Redesigning a nanobody against YiaD

The target was the inner membrane lipoprotein YiaD from Capnocytophaga ochracea.

Target sequence: MDRTYFKTGSDELTEGSEQQLKNIVAILKAYPKAAIRLGGYTDNTGSVEGNKKLSERRANSVLNKLVALGANKAQLSAQGYGAEHPLCPANDTPECKAKNRRIDIRLTAK

Starting nanobody, numbered sequentially along the chain: QVQLVESGGGLVQPGRSLRLSCAASGYIIDINLMAWYRQAPGKQRELVASILIDGTTKYADSVKGRFTISRDNGKNTVYLQMNSLKPEDTAVYYCNVNFGEYWGQGTQVTVSS

Backbone model:
């Protein structure tokens, strides 16, 4: 499989999350033909449509932060998937739900 | 979770060589990118070298010709061969895989006379 799959542990920037964003920017600059898609996901709390919009807003927020750190917007795309593809399908405990609330990163061109 | 363990650092004189290793373990499905970064005191972490699954490599200008990144075929291990070390190479070196947010403790490289 040629795609890269990453999890972010939070919807909020922490020191570690900002370092991850800077790392992404550095790689995108080193590989100007590469492109990535940021995929947003939620737990199963809320409506299907609401979760899709929320997850897309979170993915776009990460995209905007990457651009602010110097990434080329042409190399980036963002999409919200809502509660689709849960990593923890039970969606039952706070810990399980937290695993499902994520941003993944896929390499779409190289 | 993903664990990254860097090793091979040390204190060496200018002009000497070191070989860094990084083992990645834990929940990693596919590794398409491995990279070495370094961070000197008071500086931002910088990309040093990267290698894609197809063997394509990229290097920072400051290390080009002196450092070589490689990976073990079929394993989750990346190496950095560092030749002709300079005091300016002094830093903690970190590996990273697939744009991940996880970092290990890093390995200290100190180049001084």
């Amino acid at each position: 499989m040629d795609r890269t799959y990453f999890k972010t542990g939070s919807d909020e920037l922490t020191e570690g999350s900002e370092q991850q964003l800077k790392n992404i920017v550095a790689i995108l600059k080193a590989y100007p033909k590469a492109a990535i898609r940021l995929g947003g996901y939620t737990d199963n709390t809320g409506s299907v449509e609401g979760n899709k919009k929320l997850s897309e807003r979170r993915a776009n927020s990460v995209l905007n932060k990457l651009v602010a750190l110097g990434a080329n917007k042409a190399q980036l795309s963002a999409q919200g998937y809502g509660a689709e593809h849960p990593l923890c399908p039970a969606n039952d405990t706070p810990e399980c739900k937290a695993k499902n609330r994520r941003i993944d990163i896929r390499l779409t061109a190289k | 979770q993903v664990q990254l363990v860097e090793s091979g650092g040390g204190l060496v004189q200018p002009g000497r060589s070191l070989r860094l290793s990084c083992a990645a373990s834990g929940y990693i499905i596919d590794i398409n990118l491995m990279a070495w970064y370094r961070q000197a005191p008071g500086k931002q972490r910088e990309l040093v070298a990267s290698i894609l699954i197809d063997g394509t490599t990229k290097y920072a200008d400051s290390v080009k010709g002196r450092f070589t990144i490689s990976r073990d075929n079929g394993k989750n291990t990346v190496y950095l061969q560092m030749n002709s070390l300079k005091p300016e190479d002094t830093a903690v070196y970190y590996c990273n895989v697939n744009f991940g947010e996880y970092w290990g403790q890093g390995t200290q490289v100190t180049v001084s006379s």

Every structure and binding outcome here was a computed prediction, and none came from an assay.

We began with Ser50Gly, in the binder's CDR2, where the serine had hydrogen-bonded to and rested against target Tyr31. The predicted verdict was strongly affinity-reducing. No reliable pose emerged, plausibly because glycine had no hydroxyl to offer the tyrosine.

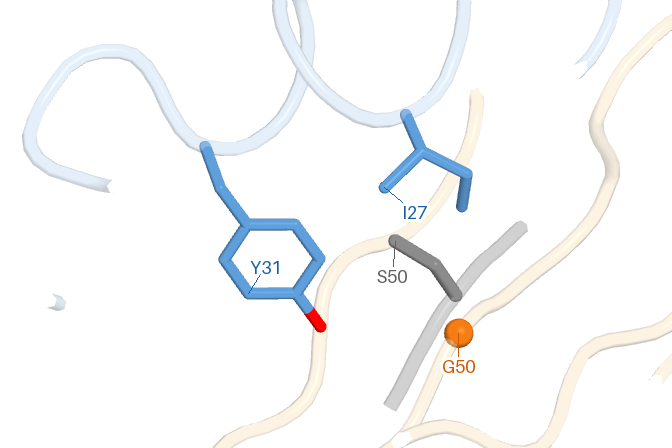
Ser50Gly near target Ile27 and Tyr31, with the old side chain gray, the new one orange and target residues blue. Throughout, dashed lines are the polar contacts of just the one model drawn; some don't hold up in repeat predictions, and the text doesn't count them.

Round two tried Tyr27Val + Ser50Thr + Gly100Asp. Binder Tyr27, in CDR1, had no steady contact, Ser50 held target Tyr31, and Gly100, in CDR3, grazed target Gln20 and Asn23. The variant was predicted to perform far worse than the current lead, still the starting design. Its placement was uncertain. Threonine's extra methyl may have crowded position 50, but no replacement could be blamed individually.

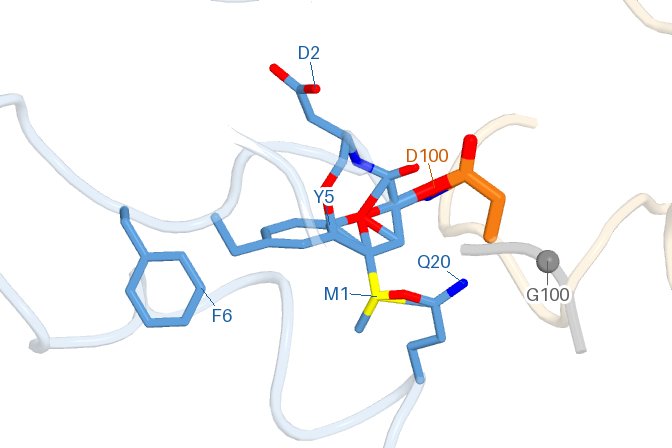
Gly100Asp near target Met1, Asp2, Tyr5, Phe6 and Gln20.

Next came Leu52Phe + Phe99Leu. Binder Leu52 lay against target Tyr31, while Phe99 nestled among target Ile24, Ile27, Ile36 and Ile105, its backbone bonded to Gln20. The pair was computed to be unfavorable for binding. There was no dependable pose, though leucine may have underfilled that hydrophobic pocket.

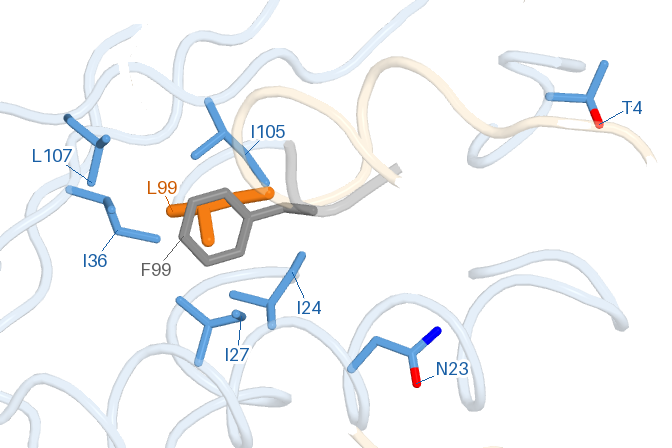
Phe99Leu among target Ile24, Ile27, Ile36, Ile105 and Leu107.

Round four combined Ile51Met + Glu101Arg. Binder Ile51 only brushed target Tyr31, and Glu101 leaned on target Gln20. The prediction was affinity-enhancing, and this became the current lead. Met51 stayed peripheral, whereas Arg101 formed salt bridges with target Asp2 and Asp104, although Phe99 lost touch with target Ile24. Bringing positive charge to two acidic residues was the likeliest explanation.

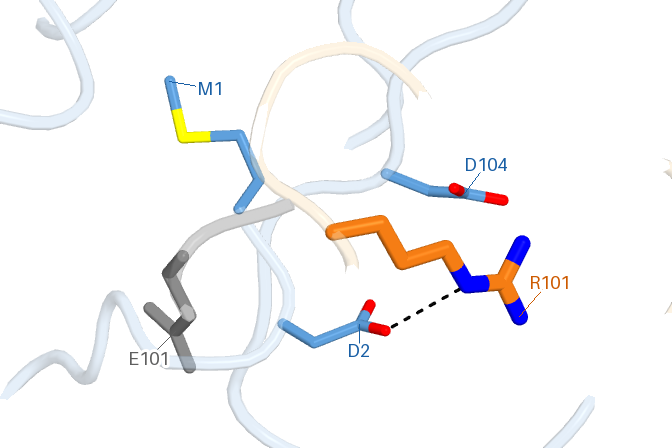
Glu101Arg beside target Met1, Asp2 and Asp104, with the old binder overlaid on the new pose.

In round five we had Ser50Tyr + Gly100Thr. The serine held target Tyr31, and the glycine's backbone now bonded to target Met1 and Gln20. In the model, this variant fell far below the current lead. It found no convincing pose, perhaps because a tyrosine could not fit where a serine had sat.

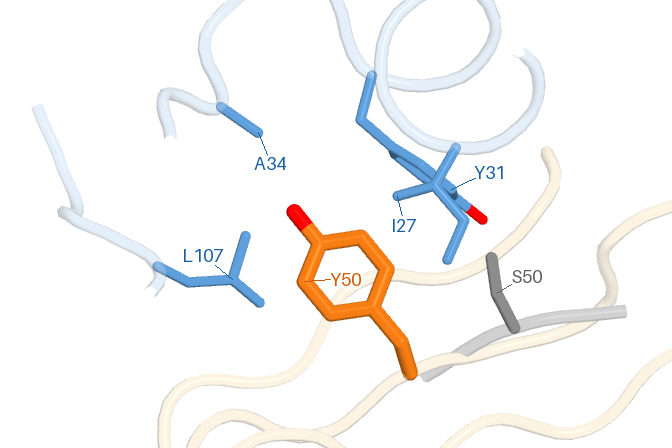
Ser50Tyr near target Ile27, Tyr31, Ala34 and Leu107.

Round six brought Met51Phe + Arg101Lys + Tyr102Ala. Binder Met51 and Tyr102 skimmed target Tyr31 and Asp2, respectively, and Arg101 bridged the two target aspartates. The combination was predicted to be highly unfavorable for binding. Lysine preserved the charge, but with three changes and no trustworthy pose, the cause remained open.

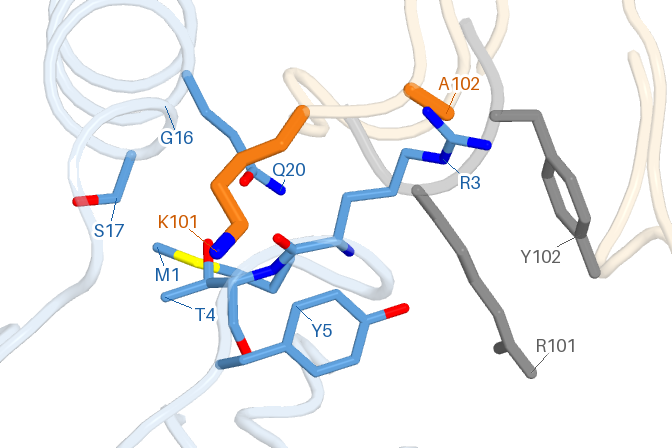
Arg101Lys + Tyr102Ala overlaid on the earlier pose, near target Met1, Arg3, Tyr5 and Gln20.

Then Leu52Phe was tried alone, again replacing a leucine that touched target Tyr31. It was classed as affinity-neutral in the prediction and was not kept. The ring retained Tyr31 and reached target Leu107 and Lys110, so more contact did not guarantee a gain. This also cast suspicion on Phe99Leu in round three, albeit in a different background.

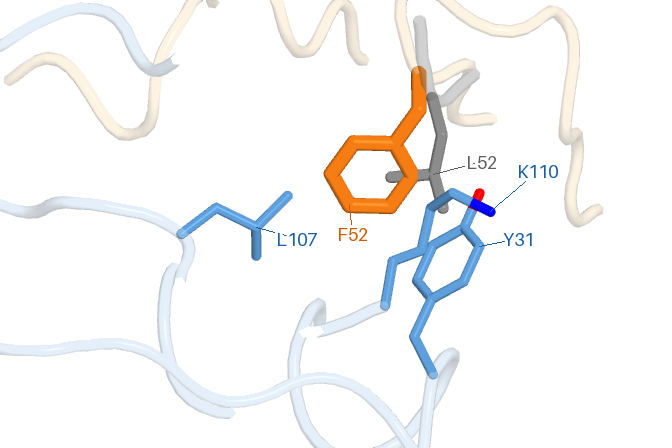
Leu52Phe beside target Tyr31, Leu107 and Lys110.

Round eight was Leu33Tyr + Lys58Met + Arg101Ser. Binder Leu33, in CDR1, touched target Ile27, Lys58 touched target Tyr31, and Arg101 paired with the aspartates. The variant's computed performance was far worse than the current lead's. No pose was credible; losing the salt bridges and enlarging position 33 could both have contributed.

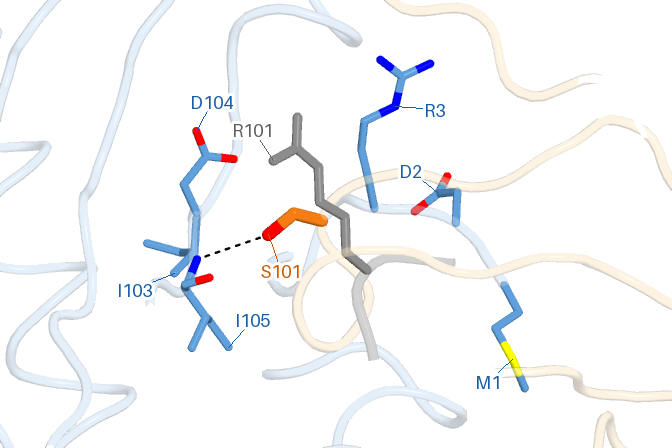
Arg101Ser near target Asp2, Arg3, Ile103 and Asp104.

Round nine changed two CDR3 neighbors, Phe99Tyr + Gly100Leu. The ring sat against target Ile27, Ile36, Ile105 and Leu107, and the glycine made backbone bonds to target Met1 and Gln20. These replacements were expected to be very unfavorable for binding. The pose was unresolved. A buried hydroxyl might have been costly, as might leucine's bulk.

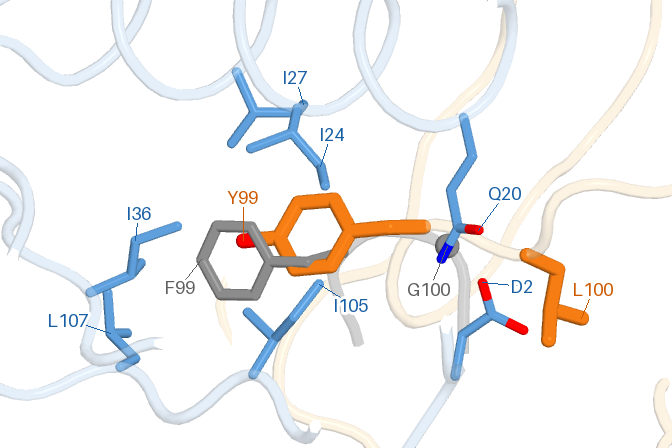
Phe99Tyr + Gly100Leu near target Gln20, Ile24, Ile27, Ile36 and Ile105.

Round ten introduced Thr56Ser + Lys58Tyr + Gly100Ser. In CDR2, Thr56 grazed target Tyr31 and Lys58 lay against it, while Gly100 had its backbone bonds. The set was predicted to enhance affinity and became the current lead. The pose shifted: Ser56 and Tyr58 both made backbone hydrogen bonds with target Tyr31, and Tyr58 covered target Ala30. Ser100 had no lasting contact, and Arg101 left target Asp2. A closer CDR2 grip probably outweighed the losses, though the replacements were not separated.

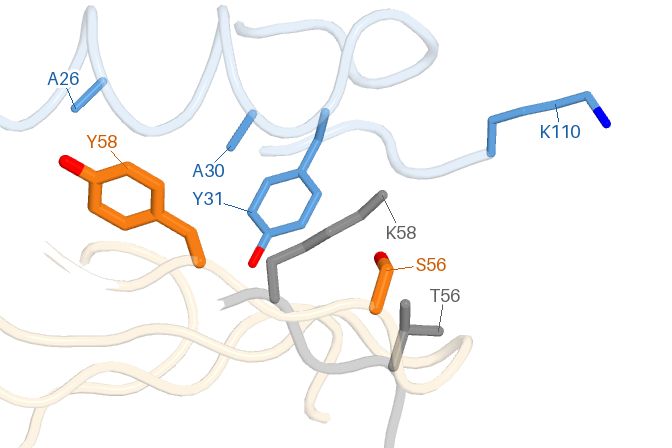
Lys58Tyr + Thr56Ser near target Ala26, Ala30, Tyr31 and Lys110.

Next was Leu52Phe + Phe99Ile + Arg101Phe. Binder Leu52 touched target Tyr31, and Phe99 filled its pocket. Arg101 now bridged to target Asp104, touching Leu87 and lying near the like-charged Arg102. The variant was modelled as binding worse than the current lead. In a shifted pose, Phe52 added target Ala34 and Leu107, and Phe101 spread over a patch including target Tyr5 and Ile103. But Ile99 missed target Ile36, and the salt bridge was gone, suggesting that broader contact had not compensated.

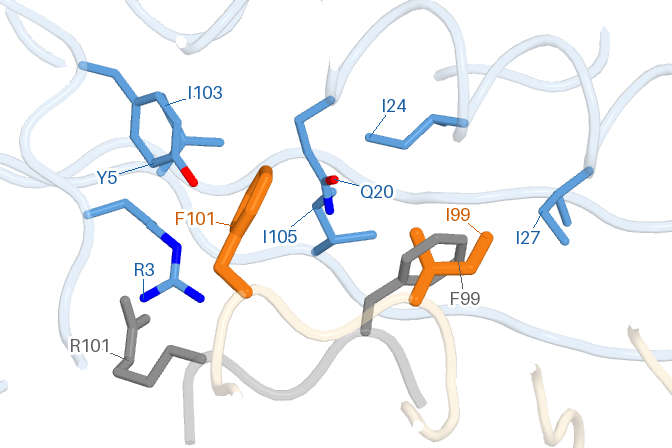
Arg101Phe + Phe99Ile near target Arg3, Tyr5, Ile24, Ile27, Ile103 and Ile105.

Round twelve, Met51Ile, restored the original residue where methionine had scarcely reached target Tyr31. It was predicted to be favorable for binding and became the current lead. Isoleucine was just as peripheral, though binder Asn32 gained contact with target Leu107. The branched side chain may have supported the binder's strand better, and the result pointed to Arg101 as round four's useful change.

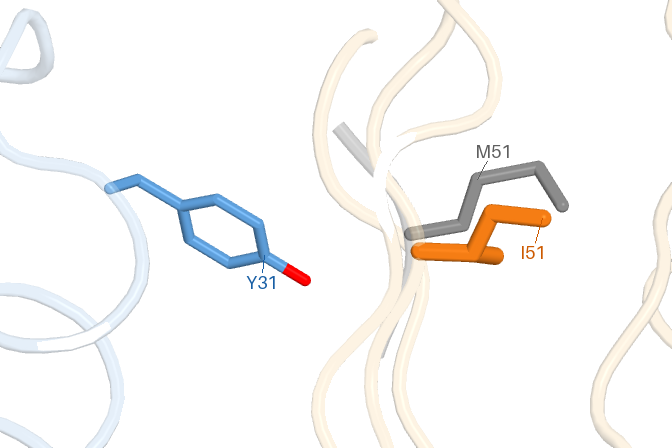
Met51Ile near target Tyr31.

Round thirteen tested Asp30Trp, at a CDR1 position with no stable target contact. The computed classification was affinity-reducing. The tryptophan only brushed target Lys7, and binder Ser56 stopped packing against target Tyr31. The large ring apparently gained little while disturbing a contact elsewhere.

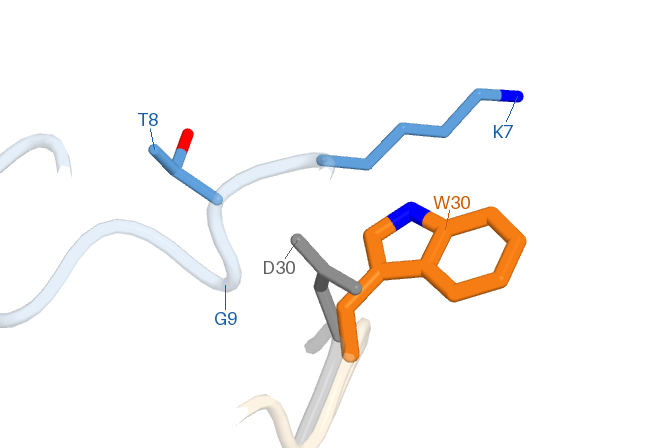
Asp30Trp near target Lys7, Thr8 and Gly9, with the old binder overlaid on the new pose.

Round fourteen joined Ile51Val + Ser56Met + Arg101Tyr. Binder Ile51 skimmed target Tyr31, Ser56 bonded to it, and Arg101 paired with target Asp104. The variant was predicted to perform on par with the current lead, which stayed in place. Val51 and Met56 preserved their predecessors' contacts, while Tyr101 hydrogen-bonded to the backbone of target Arg3 and Ile103. Those bonds may have stood in for the salt bridge.

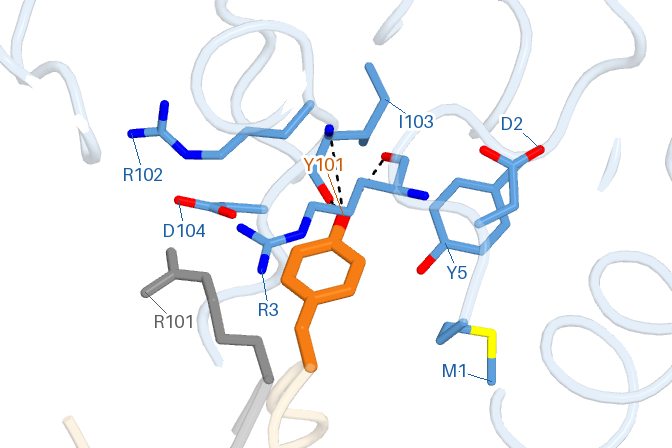
Arg101Tyr near target Arg3, Arg102, Ile103 and Asp104.

Then came Phe99Asp, replacing the ring held among the four target isoleucines. This was computed to be severely unfavorable for binding. No reliable pose remained. The likely reason was that aspartate both vacated much of the pocket and put a charge among hydrocarbons.

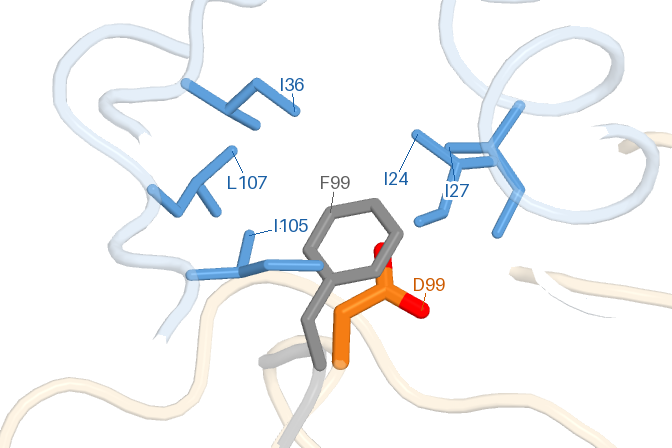
Phe99Asp overlaid on the earlier pose, among target Ile24, Ile27, Ile36, Ile105 and Leu107.

Round sixteen paired Asn98Trp + Arg101Asn in CDR3. Asn98 lightly touched target Ile105 and Leu107, and Arg101 held target Asp104. The prediction was sharply affinity-reducing. Trp98 bonded to the backbone of target Ile105 and lay on Arg106 and Leu107, while Asn101 merely touched target Gln20. The pose moved, and the framework's Gln44 and Arg45 lost contacts with target Gln19 and Asn23. Those losses and the missing salt bridge probably outweighed the additions.

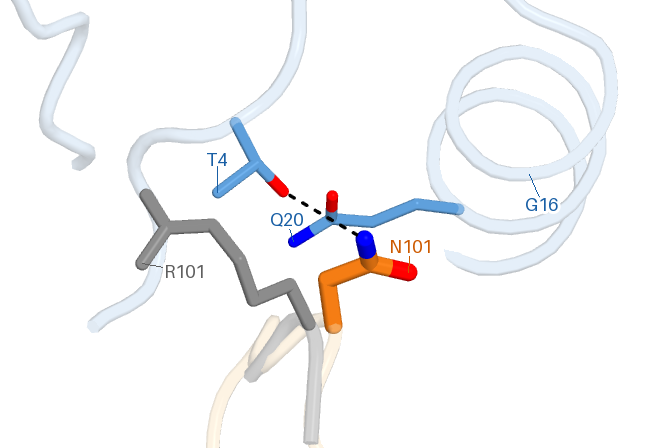
Arg101Asn near target Thr4, Gly16 and Gln20, with the old binder overlaid on the new pose.

Round seventeen tried Asn32Asp + Tyr58Lys + Asn98Asp. Binder Asn32 touched target Leu107, Tyr58 covered target Ala26 and Ala30 and bonded to Tyr31, and Asn98 grazed target Ile105 and Leu107. The variant was predicted to bind far worse than the current lead. Asp32 gained a salt bridge to target Lys110, but Lys58 lacked the bond to Tyr31, Asp98 had no steady partner, and the shifted framework lost backbone bonds to target Asn23. Losing the ring and placing acids near hydrophobic residues may both have hurt.

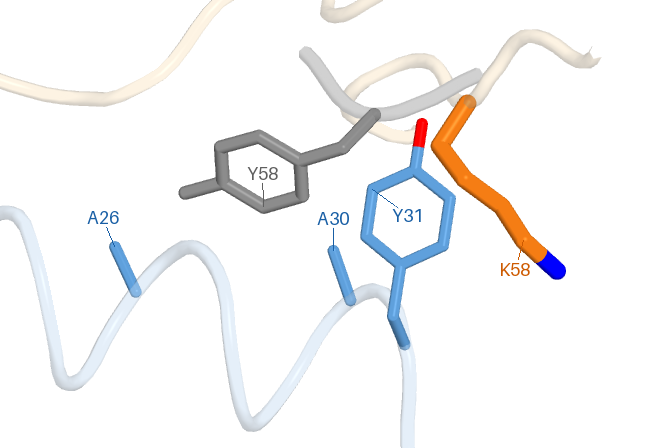
Tyr58Lys near target Ala26, Ala30 and Tyr31.

The best design overall was therefore the one from round twelve, carrying Thr56Ser + Lys58Tyr + Gly100Ser + Glu101Arg. It was predicted to bind far better than the start, with moderate confidence in its interface.

Final sequence: QVQLVESGGGLVQPGRSLRLSCAASGYIIDINLMAWYRQAPGKQRELVASILIDGSTYYADSVKGRFTISRDNGKNTVYLQMNSLKPEDTAVYYCNVNFSRYWGQGTQVTVSS

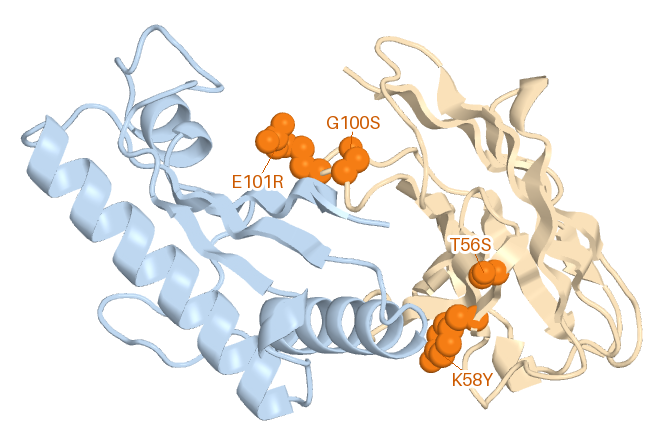
The final complex, with the target pale blue, the binder pale orange and side chains that differ from the start as orange spheres.

So what did this target want? The predictions favored phenylalanine at binder position 99, filling the pocket of target Ile24, Ile27, Ile36 and Ile105. Around target Tyr31, they favored a small hydrogen-bonding serine at 50, leucine or phenylalanine at 52, and Ser56 together with Tyr58, whose ring covered target Ala26 and Ala30. Isoleucine was preferred to methionine at 51. At 101, they favored arginine facing target Asp104, with tyrosine a possible alternative. Binder Leu33 and the framework's Tyr37, Gln44, Arg45 and Leu47 completed the interface along the target helix from Gly16 to Ile27.

The predictions argued against charge at 99, loss of the serine at 50, and tryptophan at 30. Less firmly, since these came in combinations, they discouraged other substitutes at 99, side chains larger than serine at 100, and additions at 98 that accompanied a loss of the framework's hold on the helix.